# Fitting a minibinder to a BLUF domain protein

The starting design is an 84-residue minibinder that lays its first helix against a BLUF domain-containing protein from Azospirillum. Every structure and outcome here comes from computational prediction, judged at the interface, and none has been measured.

Target sequence: MLTLLYRSDAVALLPFSALADICVRSSSNNRRLGVTGFLIEHEGTFLQVLEGEADAVGTLFDSISRDTRHRNLAVLGRWERQERSFGFWAMNFGPLDNPDFWVGEFASLRQGEAFRRKSGDAETALAVLCRAYAFASKVADSDPVIGDFVMGLSPPVRRPVVV

Starting design: MEKISNKEEAKDYVIAGIYLIKFSGVLSPKEIQDLVDAVESEDISVEELIEIAEKIRDKLPENSPGYYKAQKFFDELIEKLKKL

This is the structural model for those sequences.
Amino acid sequence: MLTLLYRSDAVALLPFSALADICVRSSSNNRRLGVTGFLIEHEGTFLQVLEGEADAVGTLFDSISRDTRHRNLAVLGRWERQERSFGFWAMNFGPLDNPDFWVGEFASLRQGEAFRRKSGDAETALAVLCRAYAFASKVADSDPVIGDFVMGLSPPVRRPVVV
Amino acid sequence: MEKISNKEEAKDYVIAGIYLIKFSGVLSPKEIQDLVDAVESEDISVEELIEIAEKIRDKLPENSPGYYKAQKFFDELIEKLKKL
């Protein structure tokens, strides 16, 4: 199973409806190919991860690379993994507008110029994505049913095993 | 917001809206789970999706600058769903 991490620059700052458009399109495509993913957008920088079979991830990445809503696409890492780390959404969006996100070692990344400069480092990008993924689940930590739901935005149980 | 072309897209947009407001305190964790379970139902109708979106919009604080982004999103979503 392949995990692919990449970053890009949005061509413009996007309203939430445009980000929702991206997530809905990605979810549709990812479900058909048994791929899961997670997206964050901060100050015009996208960080994304895709997980699935290598050919399926490659096909989706080729399509994403031709998307004109972003530019300066850069692959930050590829890993072969036995299990998914971002496995329960076909695509979902990380909640970076929560001020509690930007504390401790993440505080210096809140400003867009700092984020743009430092998010090109694979270790930094992965740390931000992992934190955003955990924050997406934390509303559910006080209610495990909500956490299971966020993870269960994946395709129905009759879908490919990857979700 | 792009045209919503089918019920699966409609479900995804409603889920995006629920996620947009999940840290706002507008809905309790149980309310969020109940709405999400309803949206994920294979039998849910477009009319029920509209009702869910309207229920969330109606709970948003009026005249609050912190909620205008959510208000705009749900107004647009409801408009698009009614054209499906």

The binder's helices 1 and 4 cover the target helix that carries Phe16, Ala20 and Val24. The binder's Glu2, Glu9 and Asp12 pair with target arginines, while its Tyr19 and Phe23 reach toward the target's Pro95.

Each candidate is compared with the parent, the best design so far, and its substitutions are kept only if it becomes the new parent.

## The loops on either side of helix 1

What does E2K do? Glu2, in the binder's opening loop, forms a salt bridge with the target's Arg25 and a backbone hydrogen bond with Asp21, despite sharing that residue's charge. The candidate ranks far lower and has no reliable pose. Trading attraction to Arg25 for repulsion may be the cause.

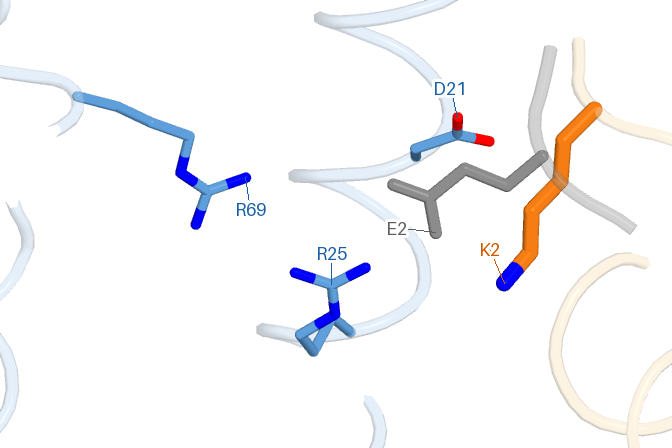
E2K beside target Asp21, Arg25 and Arg69, with the old side chain in gray, the new one in orange and target residues in blue. These views use one predicted model apiece and draw its polar contacts as dashes; the description keeps to bonds found in a majority of the models.

What about E2K/S24A? This adds a change at Ser24, a binder loop residue with no steady target contact. Predicted affinity falls sharply, and the placement is again uncertain. The alanine does not rescue the charge reversal.

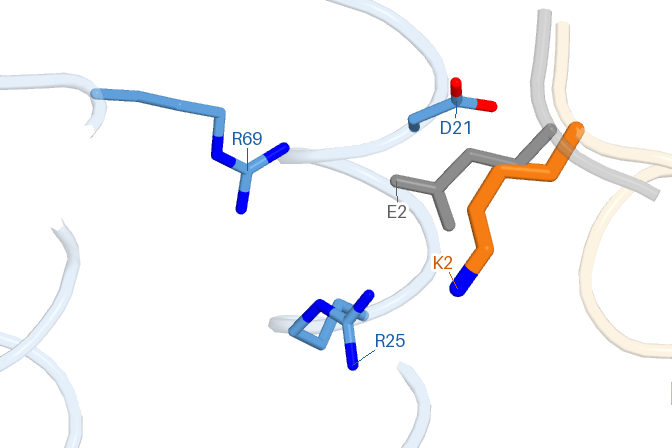
E2K with target Asp21, Arg25 and Arg69.

How does F23I fare? Phe23, in the loop after helix 1, rests on the target's Pro95 and Val139. The substitution is predicted to be highly damaging. No convincing complex emerges, perhaps because a shorter, branched side chain cannot cover the same surface as a ring.

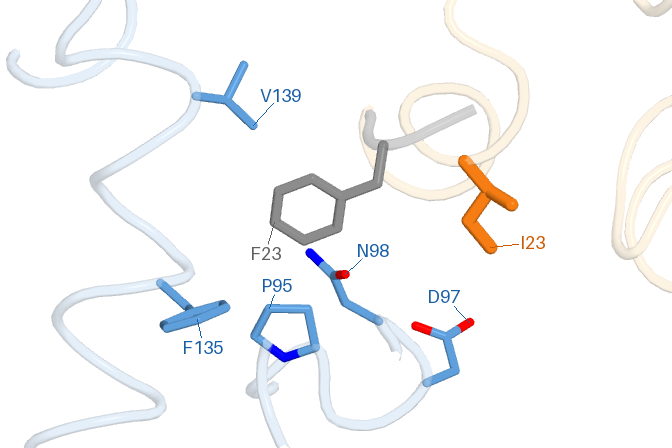
F23I laid onto the parent's pose, near target Pro95, Asn98 and Val139.

And E2L, which removes the charge that Glu2 presents to the target's Asp21 and Arg25? It ranks far lower, with no dependable pose. Leucine and lysine both give up the salt bridge, suggesting that the starting arrangement relies on it.

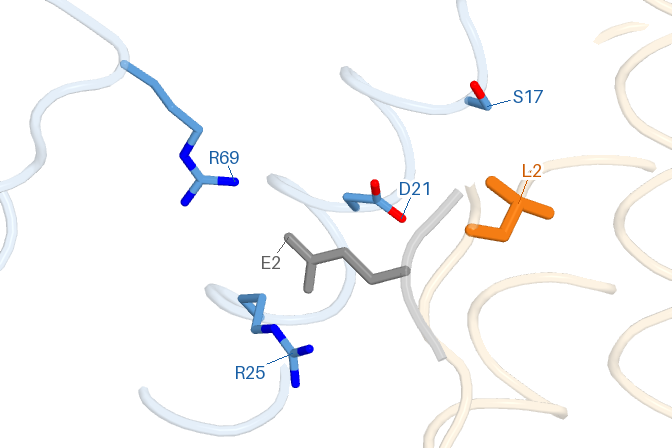
E2L laid onto the parent's pose, near target Asp21 and Arg25.

## Helices 1 and 4

What happens with E9N? Glu9, on helix 1, touches the target's Val24 and also pairs with Arg25. The candidate is predicted to bind much more weakly and cannot be placed with confidence. Asparagine is shorter and neutral, so the missing charge pair is again a likely cause.

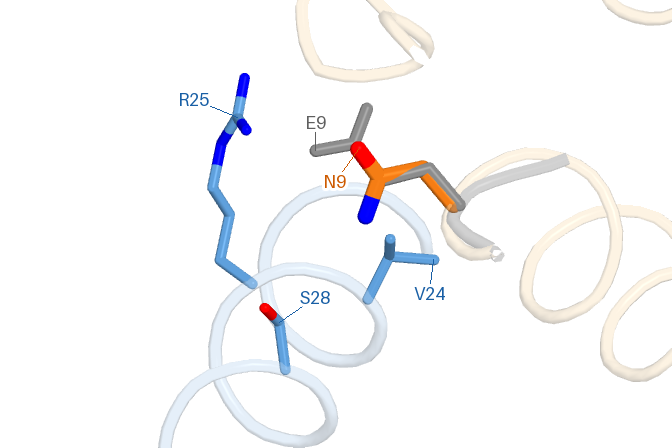
E9N laid onto the parent's pose, near target Val24, Arg25 and Ser28.

What does D12Y bring? Asp12, one turn along, lies against the target's Val24 and forms a salt bridge with Arg31. Predicted affinity falls. The tyrosine packs against target Cys23 and Val24, and binder Glu76 gains a hydrogen bond to target Ser17, but these apparently do not repay the lost bridge.

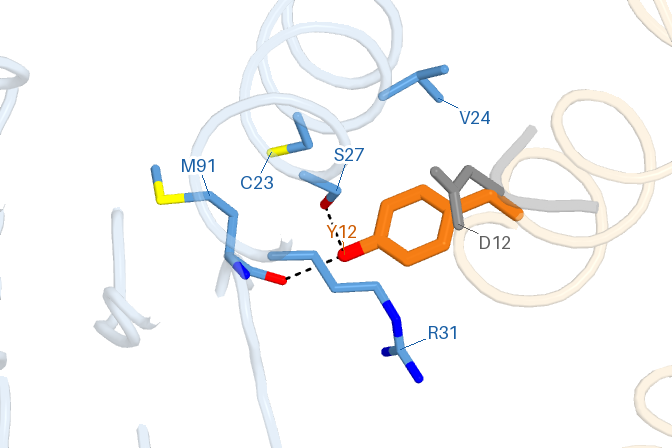
D12Y with target Cys23, Val24 and Arg31.

How about E9A/L20M? On helix 1, Glu9 meets the target's Val24 and Arg25, and Leu20 meets its Phe16. The pair is predicted to be strongly deleterious and yields no reliable pose. Losing Glu9 could be enough, so methionine's own effect is unknown.

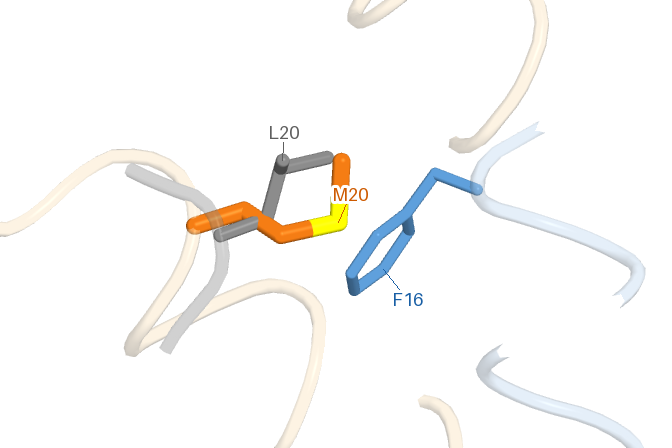
L20M laid onto the parent's pose, beside target Phe16.

What comes of F73K/E76N on helix 4? Phe73 covers the target's Phe16, Ser17 and Ala20, while Glu76 only grazes Ser17. This candidate ranks far lower, its placement unresolved. A charge on a mostly nonpolar patch is the likelier problem, though the two changes are not separated.

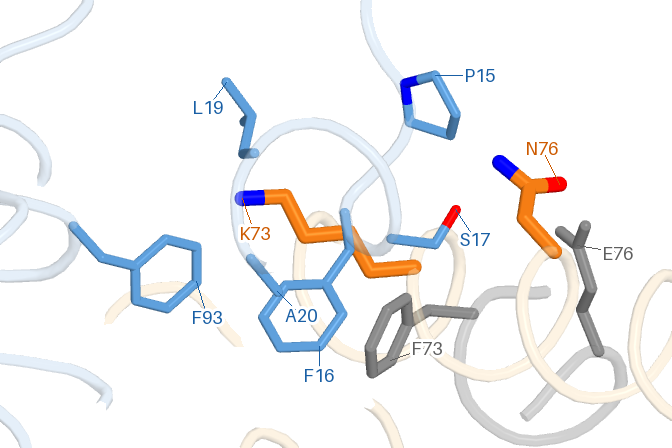
F73K/E76N with target Phe16, Ser17 and Ala20.

## Helix 2 and the loop leading into it

What does Q33H do? Gln33, on helix 2, has no consistent contact with the target. The substitution is predicted to be beneficial, and the candidate becomes the parent.

His33 packs against the target's Phe149, and the pose shifts. Binder Ala16 now reaches target Ala20 and Cys23, and binder Leu20 reaches target Leu19. Meanwhile, binder Glu9 leaves Val24 and Arg25, and binder Lys22 leaves Val139. The gain may owe as much to this reseating as to the histidine ring.

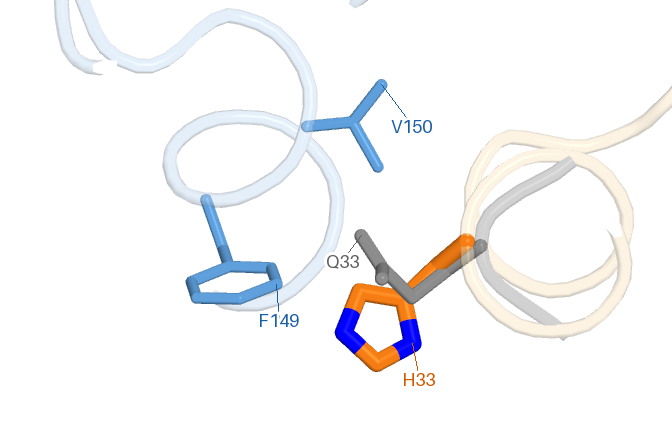
Q33H near target Phe149 and Val150, with the old binder laid onto the new pose.

How does F23I fare in this setting? Phe23 now lies against the target's Gly94, Leu96 and Ala132, and its backbone hydrogen-bonds to Asn98. Predicted affinity drops steeply. The pose moves, Ile23 touches only target Asp97, and binder Lys22 loses a hydrogen bond to target Asn92. Both poses seem to need the ring.

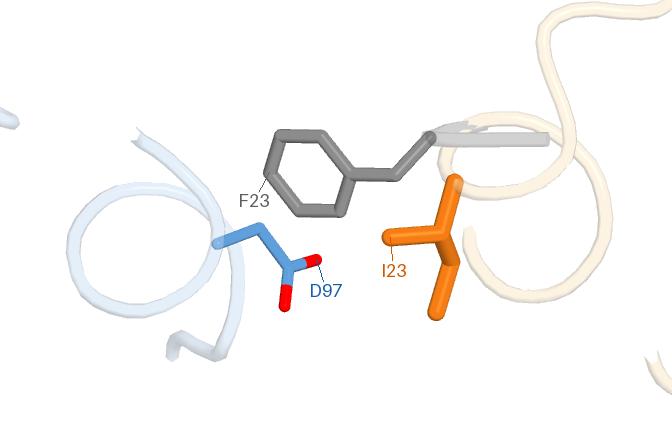
F23I beside target Asp97, with the old binder laid onto the new pose.

What about S24A alone? Ser24 now brushes the target's Asn98. The change is predicted to be very damaging. Ala24 has no steady contact, the pose shifts, and binder Ala16 and Leu20 lose their recently gained packing. So slight an original contact hardly explains this, though serine might help shape the loop.

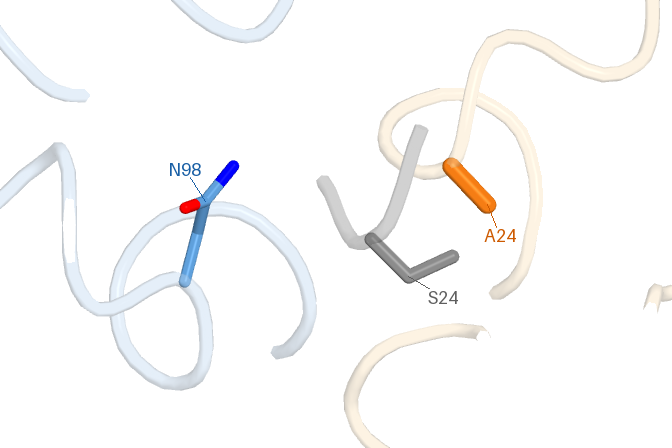
S24A beside target Asn98.

## Helix 1 and its surroundings

What happens with A16R? Ala16, on helix 1, sits against the target's Ala20 and Cys23. The candidate ranks far lower and has no trustworthy pose. A long, charged side chain probably finds no room where the helices come so close.

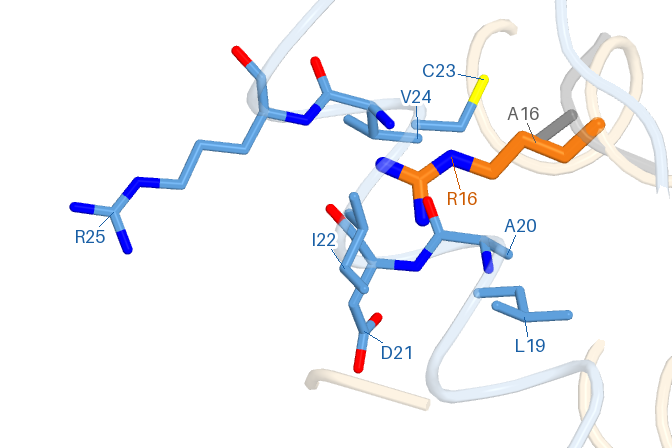
A16R laid onto the parent's pose, near target Leu19, Ala20, Cys23 and Val24.

How does E2K/Y19F compare? Glu2 still contacts the target's Asp21 but no longer bridges to Arg25, and Tyr19, on helix 1, only skims Cys23, Trp89 and the nearby strand. The candidate is predicted to bind more tightly and becomes the parent, keeping His33.

Phe19 packs against target Trp89, Asn92 and Phe93, and binder Val36 also reaches Trp89, while binder Ala16 leaves Cys23. Lys2 keeps the backbone hydrogen bond to Asp21, though it sits near the like-charged Arg25. With the salt bridge already gone, lysine may cost less here, but this pair cannot apportion the credit.

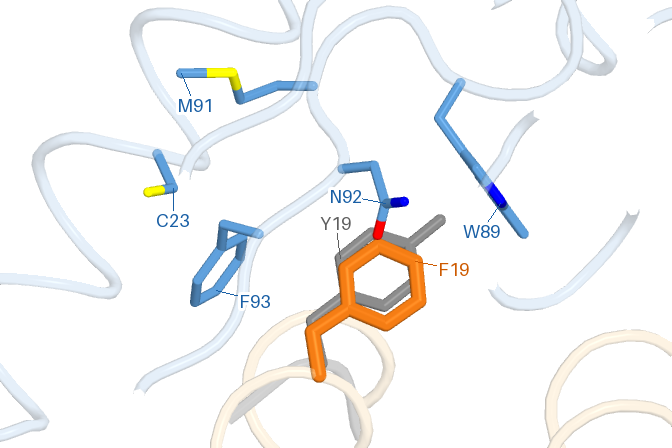
Y19F with target Trp89, Asn92 and Phe93.

What does F19Y do, with Lys2 left in place? It restores a hydroxyl to the ring lying on the target's Trp89, Asn92 and Phe93. Predicted affinity falls a long way. The pose shifts, Tyr19 moves to target Ser27, and binder Lys22 loses its hydrogen bonds to Asn92 and Phe93. This isolates phenylalanine's value, and suggests the hydroxyl fits poorly in that largely aromatic site.

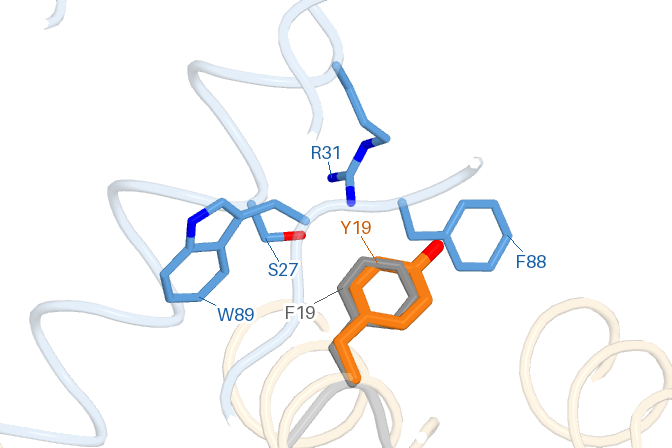
F19Y near target Ser27, Arg31 and Trp89, with the old binder laid onto the new pose.

What about I32W? Ile32, on neighboring helix 2, makes no lasting target contact. The substitution is predicted to be advantageous and joins Lys2, Phe19 and His33 in the new parent. Trp32 packs against the target's Ala136, its larger ring presumably spanning a gap that isoleucine cannot.

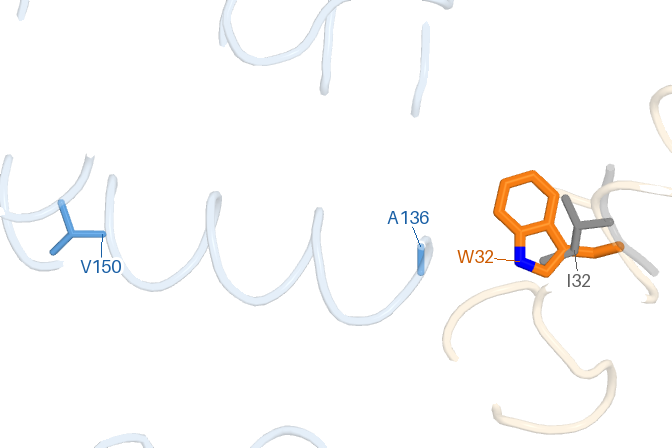
I32W with target Ala136 and Val150.

How does A16F/L20V fare on helix 1? Ala16 now touches the target's Phe93, and Leu20 touches its Phe16, Leu19 and Phe93. The candidate is predicted to bind far more weakly.

The new ring contacts target Phe16, Leu19, Ala20, Cys23 and Phe93, but Val20 keeps only target Phe16. Binder Lys22 loses its hydrogen bonds, and Trp32 leaves Ala136. The ring may prop the surfaces apart, or valine may be too short.

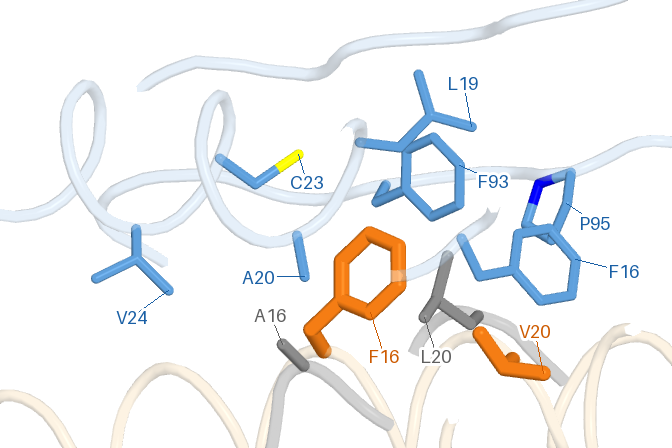
A16F/L20V with target Phe16, Leu19, Ala20, Cys23 and Phe93.

What follows from L20N/E40N? Leu20 lies among the target's Phe16, Leu19 and Phe93, while Glu40, on helix 2, is at the fringe of Trp89. The pair is predicted to be severely deleterious, with no reliable pose. A polar amide in leucine's greasy site is the likelier cause, though neither change is tested alone.

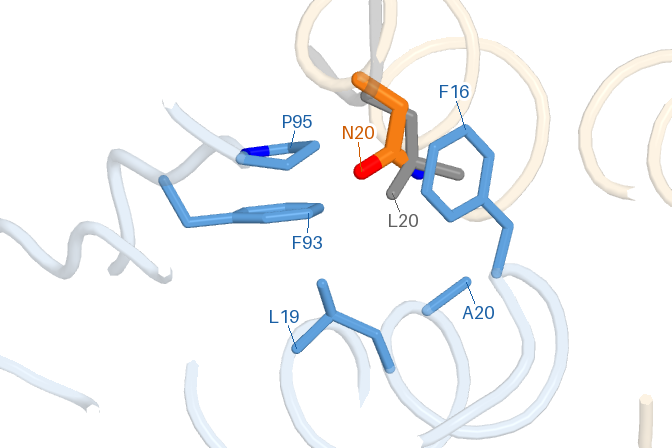
L20N laid onto the parent's pose, near target Phe16, Leu19 and Phe93.

And S5V? Ser5, in the loop before helix 1, has no steady target contact. The candidate ranks far lower. Val5 makes no contact either, yet binder Phe23 leaves target Phe38 and binder Pro29 leaves target Lys138, while binder Ala16 regains target Ala20. Nothing at position 5 itself explains these distant changes.

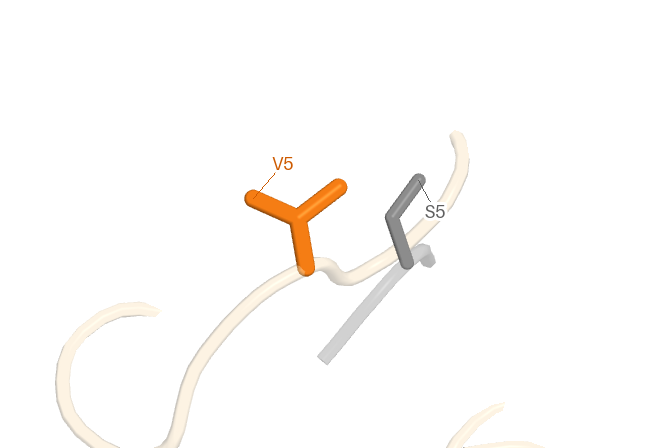
S5V, with no target residue close enough to draw.

## The whole interface

The best design carries E2K/Y19F/I32W/Q33H. It ranks far higher than the start, and its interface is predicted with confidence.

Final design: MKKISNKEEAKDYVIAGIFLIKFSGVLSPKEWHDLVDAVESEDISVEELIEIAEKIRDKLPENSPGYYKAQKFFDELIEKLKKL

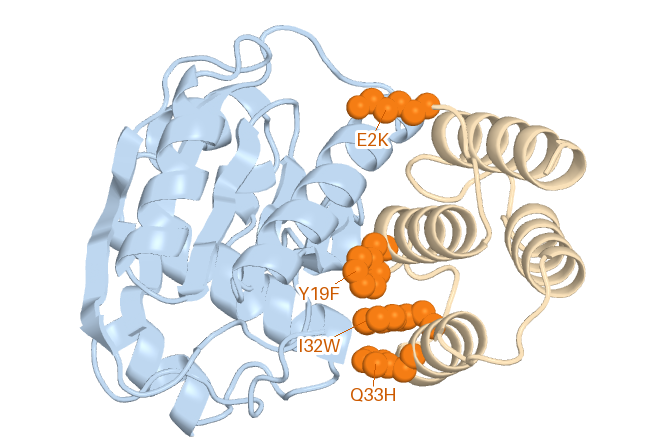
The final complex, with the target in pale blue, the binder in pale orange and side chains that differ from the start as orange spheres.

## What this target wants

The predictions favor a nonpolar core. Binder position 19 prefers phenylalanine to tyrosine against the target's Trp89, Asn92 and Phe93. Position 23 prefers phenylalanine to isoleucine among target Phe38, Leu96 and Ala132, and tryptophan at 32 extends the packing to Ala136. Small Ala16 and hydrophobic Leu20 and Phe73 also look worth keeping, although the last two are changed only in pairs.

Around that core, binder Tyr13 hydrogen-bonds to target Asp21, Lys22 to Asn92 and Phe93, and the loop at 23 and 24 to Asn98. Histidine is favored at 33, though its Phe149 contact does not persist in the final model. Acids at 2, 9 and 12 appear to matter while they pair with target arginines, as in the starting pose, and Lys2 is not shown to help on its own.

The predictions argue against bulk at 16, polar side chains on the patch around target Phe16, and assuming that peripheral residues such as binder Ser5 and Ser24 are free to change.